# Mutating a minibinder against endoribonuclease YbeY

The surface covered by this binder combined exposed β-strands, a neighboring helix and flanking loops, with acidic side chains set among aromatic and aliphatic ones. It belonged to YbeY, a bacterial endoribonuclease involved in ribosomal RNA maturation.

Target sequence: MPSAVAERLITVQIAPSVRPLLQESAEVEPALVQVVAALLDQESDRLPPDTPMEVHFLLTDDETVQALNRQYRGVDRPTDVLSFGYLESPSPVLPGQPVCLGEVVISVPTALRQAAPNGHDAITEILMLALHGTLHLLGYTDETEAEQQVMNQRACALLRAFGYPAKEVWYSRYDEN

Starting binder, 77 residues: MPRPRSIEFRVNLDTIKSPSFLLLLLRIYLSSGPSGFEFTIIDDDDDDEVSEEDAEDIFEYALSYFDEVKDKIRVFN

Modelled complex:
């Protein structure tokens, strides 16, 4: 028998204010868990070995994201995604609990507004944002065009493998809205 | 007067004290400003709110844990 693989705990919370915008919310949650789990498996070399881990996703509204963006980035505007990462920090001290990779907070209204300009339907855009946020938690940066291309290509390839028609040319537009 | 915004968290009580969940909850709470956020924590196993005692324990732990980690976080968009 192969050795046990470290556990992945991936949770998705959907704010009541945005549930009506996600008429297929049951499909969004399992799809998000599926693609993020696959990403974590592909990127296992970036994770502590043999360590159970956890990542939380919050799908919410512009106002919640704006409040977080103001407090943590000093930018009093909505944005499409915020990630809060701990990979460079000590593990949480709770005995017996998974190590916290981080949290990813997505504005559903912003995702819906930028989906069509990016060539995506709503679910593909939300999944792209989730993978983008998770790649940041895994230590990817996008400070250069080459780094941006790596992140976009990694997320796009994974989404296409699951049948989502993702585009490699993908642009986060929080500053334009 | 601005009204509180409602955020629902659905959790399994066996894992409720996950560090990632607690930190997310606390970040939203601290970011709320004067309007505040109203949190509802639902036990995913029976679709009911967790007890007041469990909710208090969650918040007390989150506050103490936040002080330990607040300077070690990185934020991305």
């Amino acid at each position: 028998m192969p050795s046990a693989v470290a556990e992945r705990l991936i949770t998705v919370q959907i704010a009541p204010s945005v549930r009506p915008l996600l008429q297929e919310s049951a499909e969004v949650e399992p799809a998000l868990v599926q693609v993020v789990a696959a990403l974590l498996d592909q990127e296992s070399d970036r994770l502590p070995p043999d360590t159970p881990m956890e990542v939380h996703f919050l799908l919410t509204d512009d106002e919640t994201v704006q409040a977080l963006n103001r407090q943590y980035r000093g930018v009093d505007r909505p944005t499409d995604v915020l990630s809060f990462g701990y990979l460079e920090s000590p593990s949480p001290v709770l005995p017996g609990q998974p190590v916290c990779l981080g949290e990813v907070v997505i504005s559903v209204p912003t995702a819906l507004r930028q989906a069509a300009p990016n060539g995506h339907d709503a679910i593909t855009e939300i999944l792209m944002l989730a993978l983008h946020g998770t790649l940041h938690l895994l230590g990817y940066t996008d400070e250069t065009e080459a780094e941006q291309q790596v992140m976009n290509q990694r997320a796009c390839a994974l989404l296409r493998a699951f049948g989502y028609p993702a585009k490699e040319v993908w642009y986060s537009r929080y500053d334009e809205n | 007067m601005p009204r509180p915004r409602s955020i629902e968290f659905r959790v399994n009580l066996d894992t409720i004290k996950s560090p990632s969940f607690l930190l997310l909850l606390l970040r939203i709470y601290l970011s709320s400003g004067p309007s505040g956020f109203e949190f509802t924590i639902i036990d995913d196993d029976d679709d009911d709110e967790v007890s007041e005692e469990d909710a208090e324990d969650i918040f007390e732990y989150a506050l103490s844990y936040f002080d330990e980690v607040k300077d070690k976080i990185r934020v991305f968009n």

All structures, and all gains or losses in binding, were computed rather than measured.

In the starting model, the binder's first helix lay across target residues E54, H56, L58 and E103. Its C-terminal strand paired with the target's backbone at S83 and G85, while its first strand ran past the target's Q13. Each mutant was made from the best design so far, and all mutations were in the binder.

## R5K

Predicted binding stayed about the same with R5K. In the first strand, arginine had formed a salt bridge with target D61 and rested against target E63. Lysine kept the positive charge but only the E63 contact, suggesting that the bridge was dispensable here. The starting design was retained.

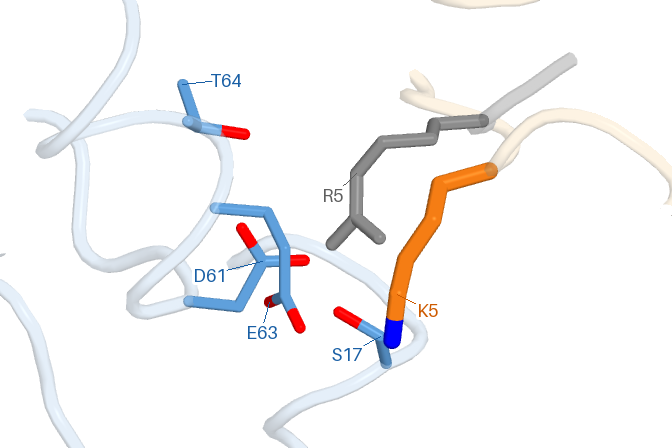
R5K near target D61, E63 and T64, with the old side chain gray, the new one orange and target residues blue. These views use one predicted model apiece and draw its polar contacts as dashes; some don't hold up in repeat predictions, and the text doesn't count them.

## P19T, Y65L and F76Y

With P19T, Y65L and F76Y installed, the design was predicted to be a better binder. In the first helix, proline had only grazed the target, whereas T19 made a backbone hydrogen bond to target E54 and touched target C100. Replacing proline frees a backbone NH, which may have helped. In the second helix, L65 gave up the tyrosine's contact with target P92. Y76 preserved the strand pairing with target S83 and the packing against target H136.

No mutation could be credited individually, and all three were carried forward.

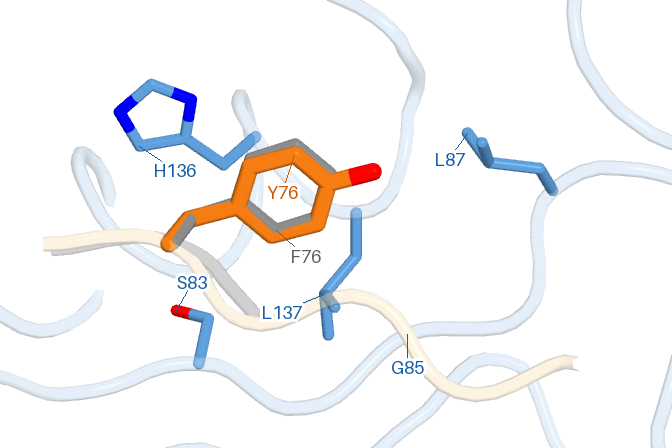
F76Y beside target S83, H136 and L137.

## K17N, L24Y and K72T

Carrying K17N, L24Y and K72T, the binder was expected to fall far short of the best design so far. No reliable pose emerged, so the new contacts were unknown. Binder L24 had nestled against target L58, E103 and V105, where a larger, more polar tyrosine might fit poorly. However, the mutant also replaced K17, which had touched target Q97, and the loosely engaged K72.

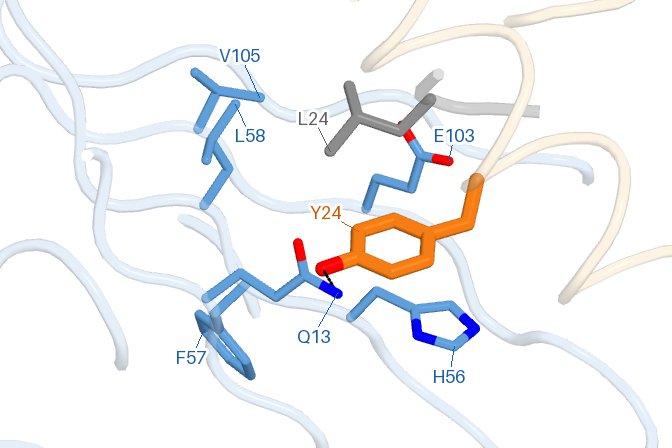
L24Y among target H56, L58, E103 and V105.

## R10E

In models of the complex, the R10E mutant bound less favorably than the best design so far. Its backbone hydrogen bond to target Q13 survived, so the contacts did not explain the loss. Reversing a positive charge may have been unfavorable against this acidic target.

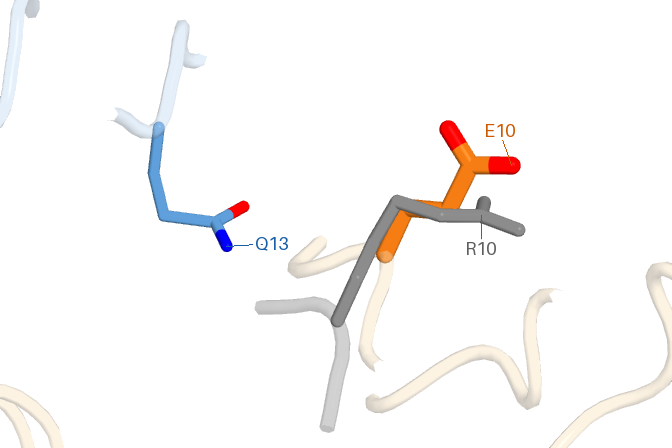
R10E beside target Q13.

## R5G, L23V and F66L

In terms of predicted binding, R5G, L23V and F66L together were a step backward. Glycine lost the arginine's contact with target E63, and the shorter V23 in the first helix scarcely reached target Y86. Position 66 only brushed target Y72 before and after. Binder R10 and S18 also lost hydrogen bonds to target Q13 and E54, respectively, so the cost may have been spread across the interface.

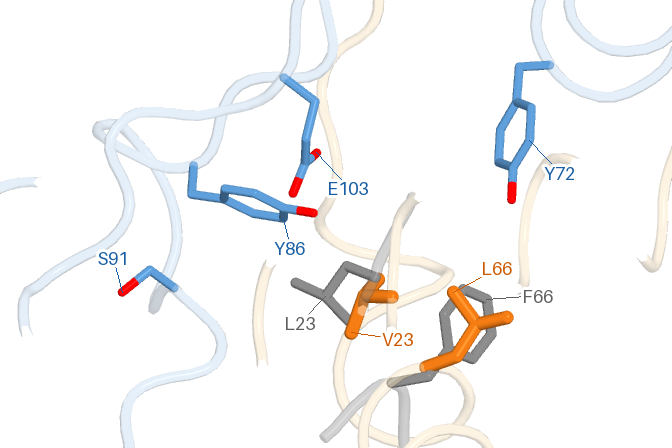
L23V and F66L with target Y72 and Y86.

## K72W

Computed binding went down with K72W. At the end of the second helix, lysine had only skimmed the target, while tryptophan lay against target S89 and P90. Elsewhere, binder F9 lost its contact with target Q13, although binder R5 regained its salt bridge. Extra local packing did not guarantee a better interface.

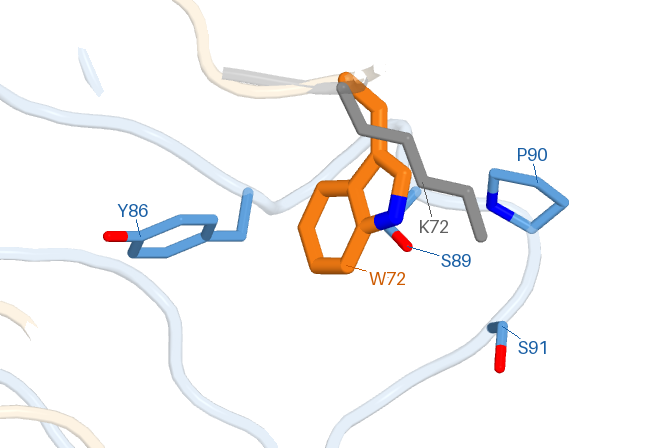
K72W near target Y86, S89 and P90.

## S20K, R27I and F66I

With S20K, R27I and F66I in place, the design was predicted to be a far poorer binder, and it could not be placed confidently on the target. The small S20 had fitted against target E54, H56 and E103, where lysine might be crowded. Isoleucine could not reproduce R27's salt bridge to target E103 or its hydrogen bond to target Y86. F66 had hardly met the target, though replacing it could have disturbed the binder's fold. These possible causes could not be separated.

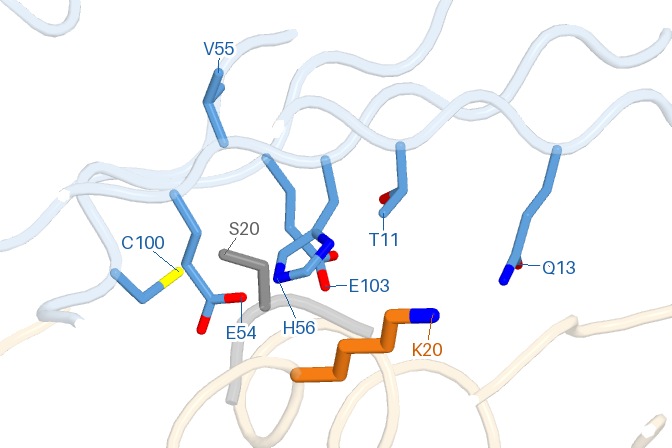
S20K among target E54, H56, C100 and E103.

## I7V, K72S and R74K

As long as it included I7V, K72S and R74K, the binder was expected to underperform the best design so far. Position 7 remained marginal to target T64, and S72 settled against target S89. K74 kept the backbone pairing with target G85 and added a salt bridge to target E88. These apparent gains left the decline unexplained.

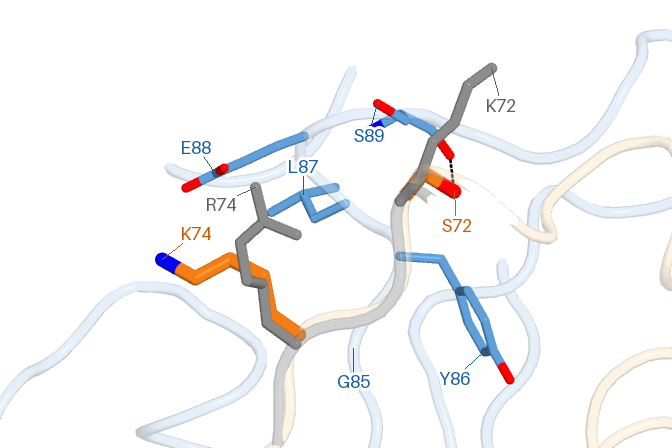
R74K and K72S along target G85 to S89.

## E8F, R10F and K17L

In the modelling, the mutant combining E8F, R10F and K17L bound far less favorably and had no trustworthy pose. The original residues had contacted target P16, Q13 and Q97, respectively. Exchanging charged side chains for hydrophobic ones may have unsettled the first strand and the following loop.

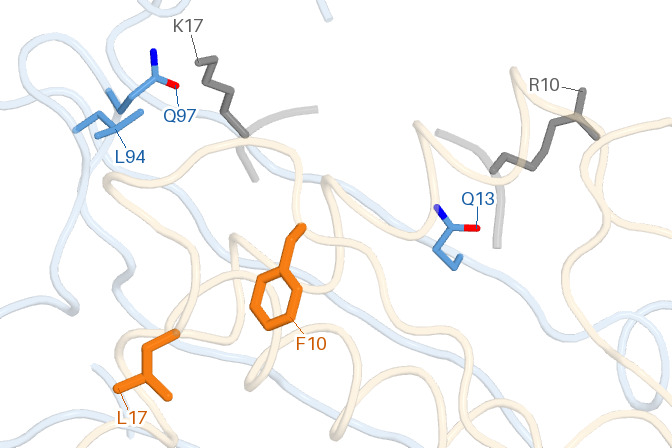
K17L and R10F, laid onto the earlier design's pose, near target Q13, L94 and Q97.

## R74Y

For predicted binding, R74Y was a setback. Tyrosine maintained the strand pairing with target G85 and both touched and hydrogen-bonded to target E88. Losing a positive charge near that glutamate might have mattered, but the contacts alone did not account for the result.

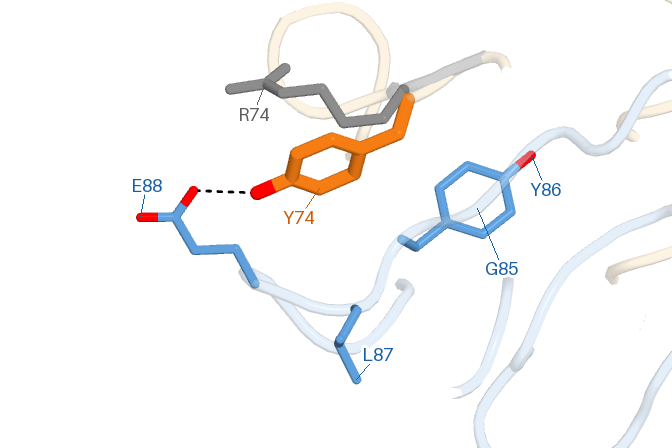
R74Y beside target G85 and E88.

## R10L, K17F and E68V

Modelled binding fell with R10L, K17F and E68V. L10 retained the backbone bond to target Q13, F17 largely withdrew from target Q97, and V68 in the second helix gained contact with target P92. Each mutation removed a charge, and the new hydrophobic contact apparently did not compensate for the combined change.

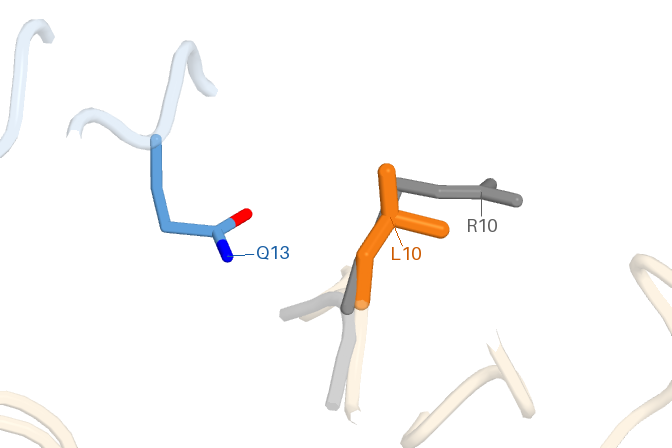
R10L next to target Q13.

## T15F

With T15F installed, the design was computed to be an inferior binder. Neither residue at this loop position made lasting contact with the target, so the interface offered no explanation. An effect on the loop's shape was possible.

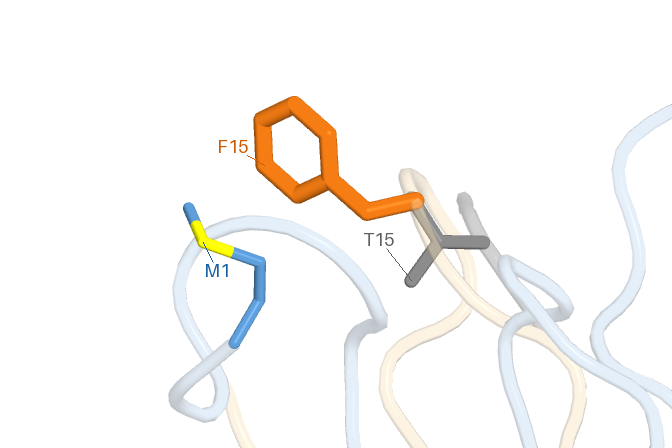
T15F with target M1.

## R27K

Carrying R27K, the binder was expected to outbind the best design so far by a wide margin. Lysine did what arginine had done from the first helix: it lay against target Y72 and F84, hydrogen-bonded to target Y86 and formed a salt bridge with target E103. An aliphatic stem with a charged tip suits such an aromatic and acidic site.

The differences appeared elsewhere. Binder K72 gained backbone pairing with target L87, binder R5 recovered its bridge to target D61, and binder S20 reached target V55, while contacts from binder S20 to target G102 and binder F37 to target T64 disappeared. The smaller lysine tip may have let the binder seat better. R27K was carried forward.

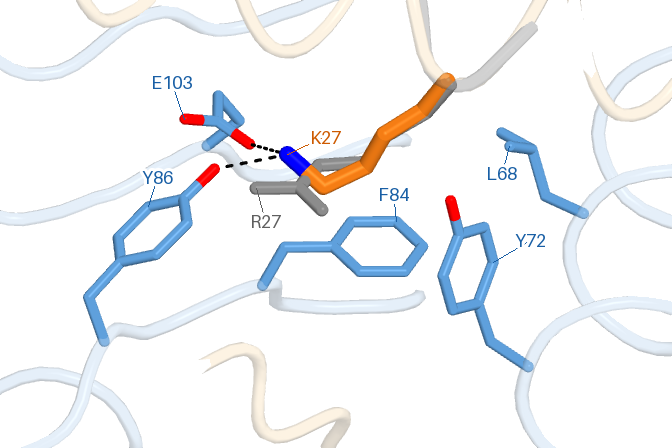
R27K among target Y72, F84, Y86 and E103.

## I28T

In the computed complex, the I28T mutant bound far less favorably than the best design so far, which now contained K27. Isoleucine had pressed against T64 and L68 on the target's helix, but threonine hardly reached either. The smaller, polar side chain probably left this patch poorly covered.

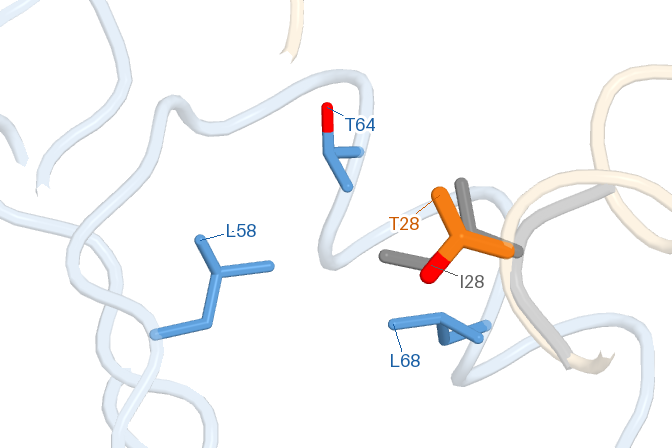
I28T facing target L58, T64 and L68.

## R10E, S18Y and L24V

In terms of predicted binding, R10E, S18Y and L24V were a large step backward. Y18 lost the serine's hydrogen bond to target E54. V24 still touched target E103 but no longer reached the hydrophobic target residues L58 and V105. E10 kept its backbone bond, yet had already been unfavorable alone, so all three mutations could have contributed.

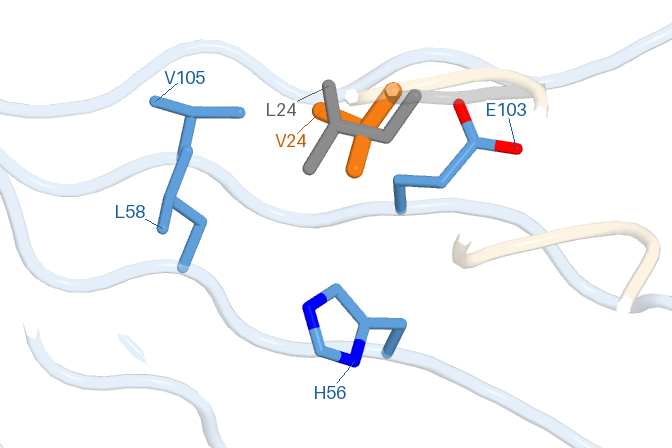
L24V facing target L58, E103 and V105.

## F9T, E68V and K72L

Predicted binding dropped sharply with F9T, E68V and K72L. T9 lost most of the ring's contact with target Q13, and the backbone bond to that residue shifted from binder R10 to E8, suggesting a displaced strand. L72 lost the pairing with target L87, while V68 remained peripheral. Both edges of the interface appeared disturbed.

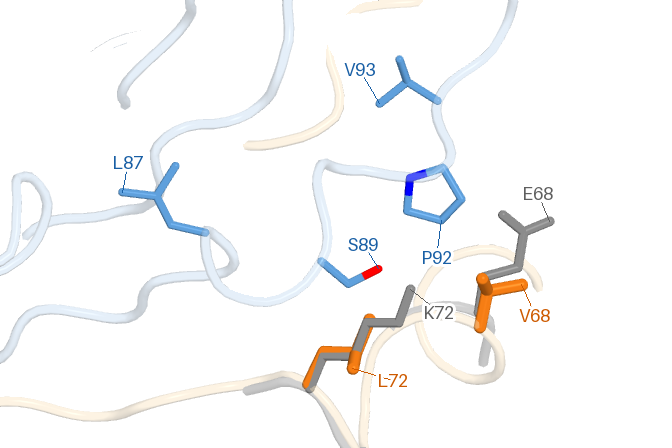
K72L and E68V near target L87, S89, P92 and V93.

## The resulting design

The best design overall carried P19T, R27K, Y65L and F76Y, and was predicted to bind far better than the start, in a confidently modelled pose.

Its sequence: MPRPRSIEFRVNLDTIKSTSFLLLLLKIYLSSGPSGFEFTIIDDDDDDEVSEEDAEDIFEYALSLFDEVKDKIRVYN

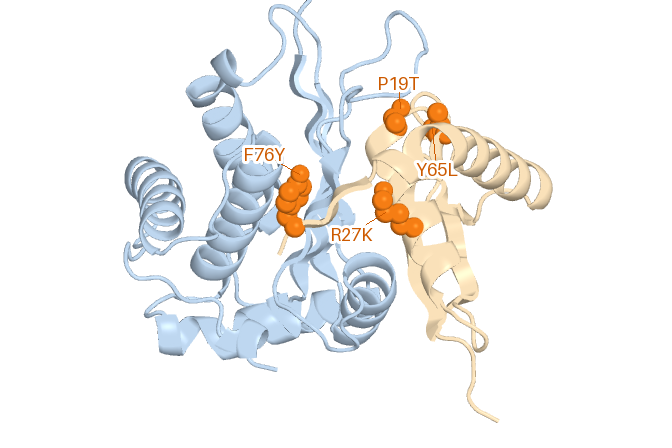
The whole complex, with the target pale blue, the binder pale orange and the side chains that differ from the start as orange spheres.

## What this target wanted

The predictions favored a closely fitted first helix. The clearest preference was for lysine over arginine at binder position 27, between the target's aromatic rings and its E103. Isoleucine was strongly preferred to threonine at position 28. Less directly, the combined mutants supported leucines at 23 and 24 and small polar residues at 18 to 20, facing target E54.

The favored models also paired binder K72, R74 and Y76 with the target's backbone at L87, G85 and S83, and kept binder F9 and R10 beside target Q13. The predictions argued against shortening the helix's hydrophobic side chains, reversing the charge at binder position 10, or placing aromatic rings at 15, 72 or 74, even where a ring added contacts.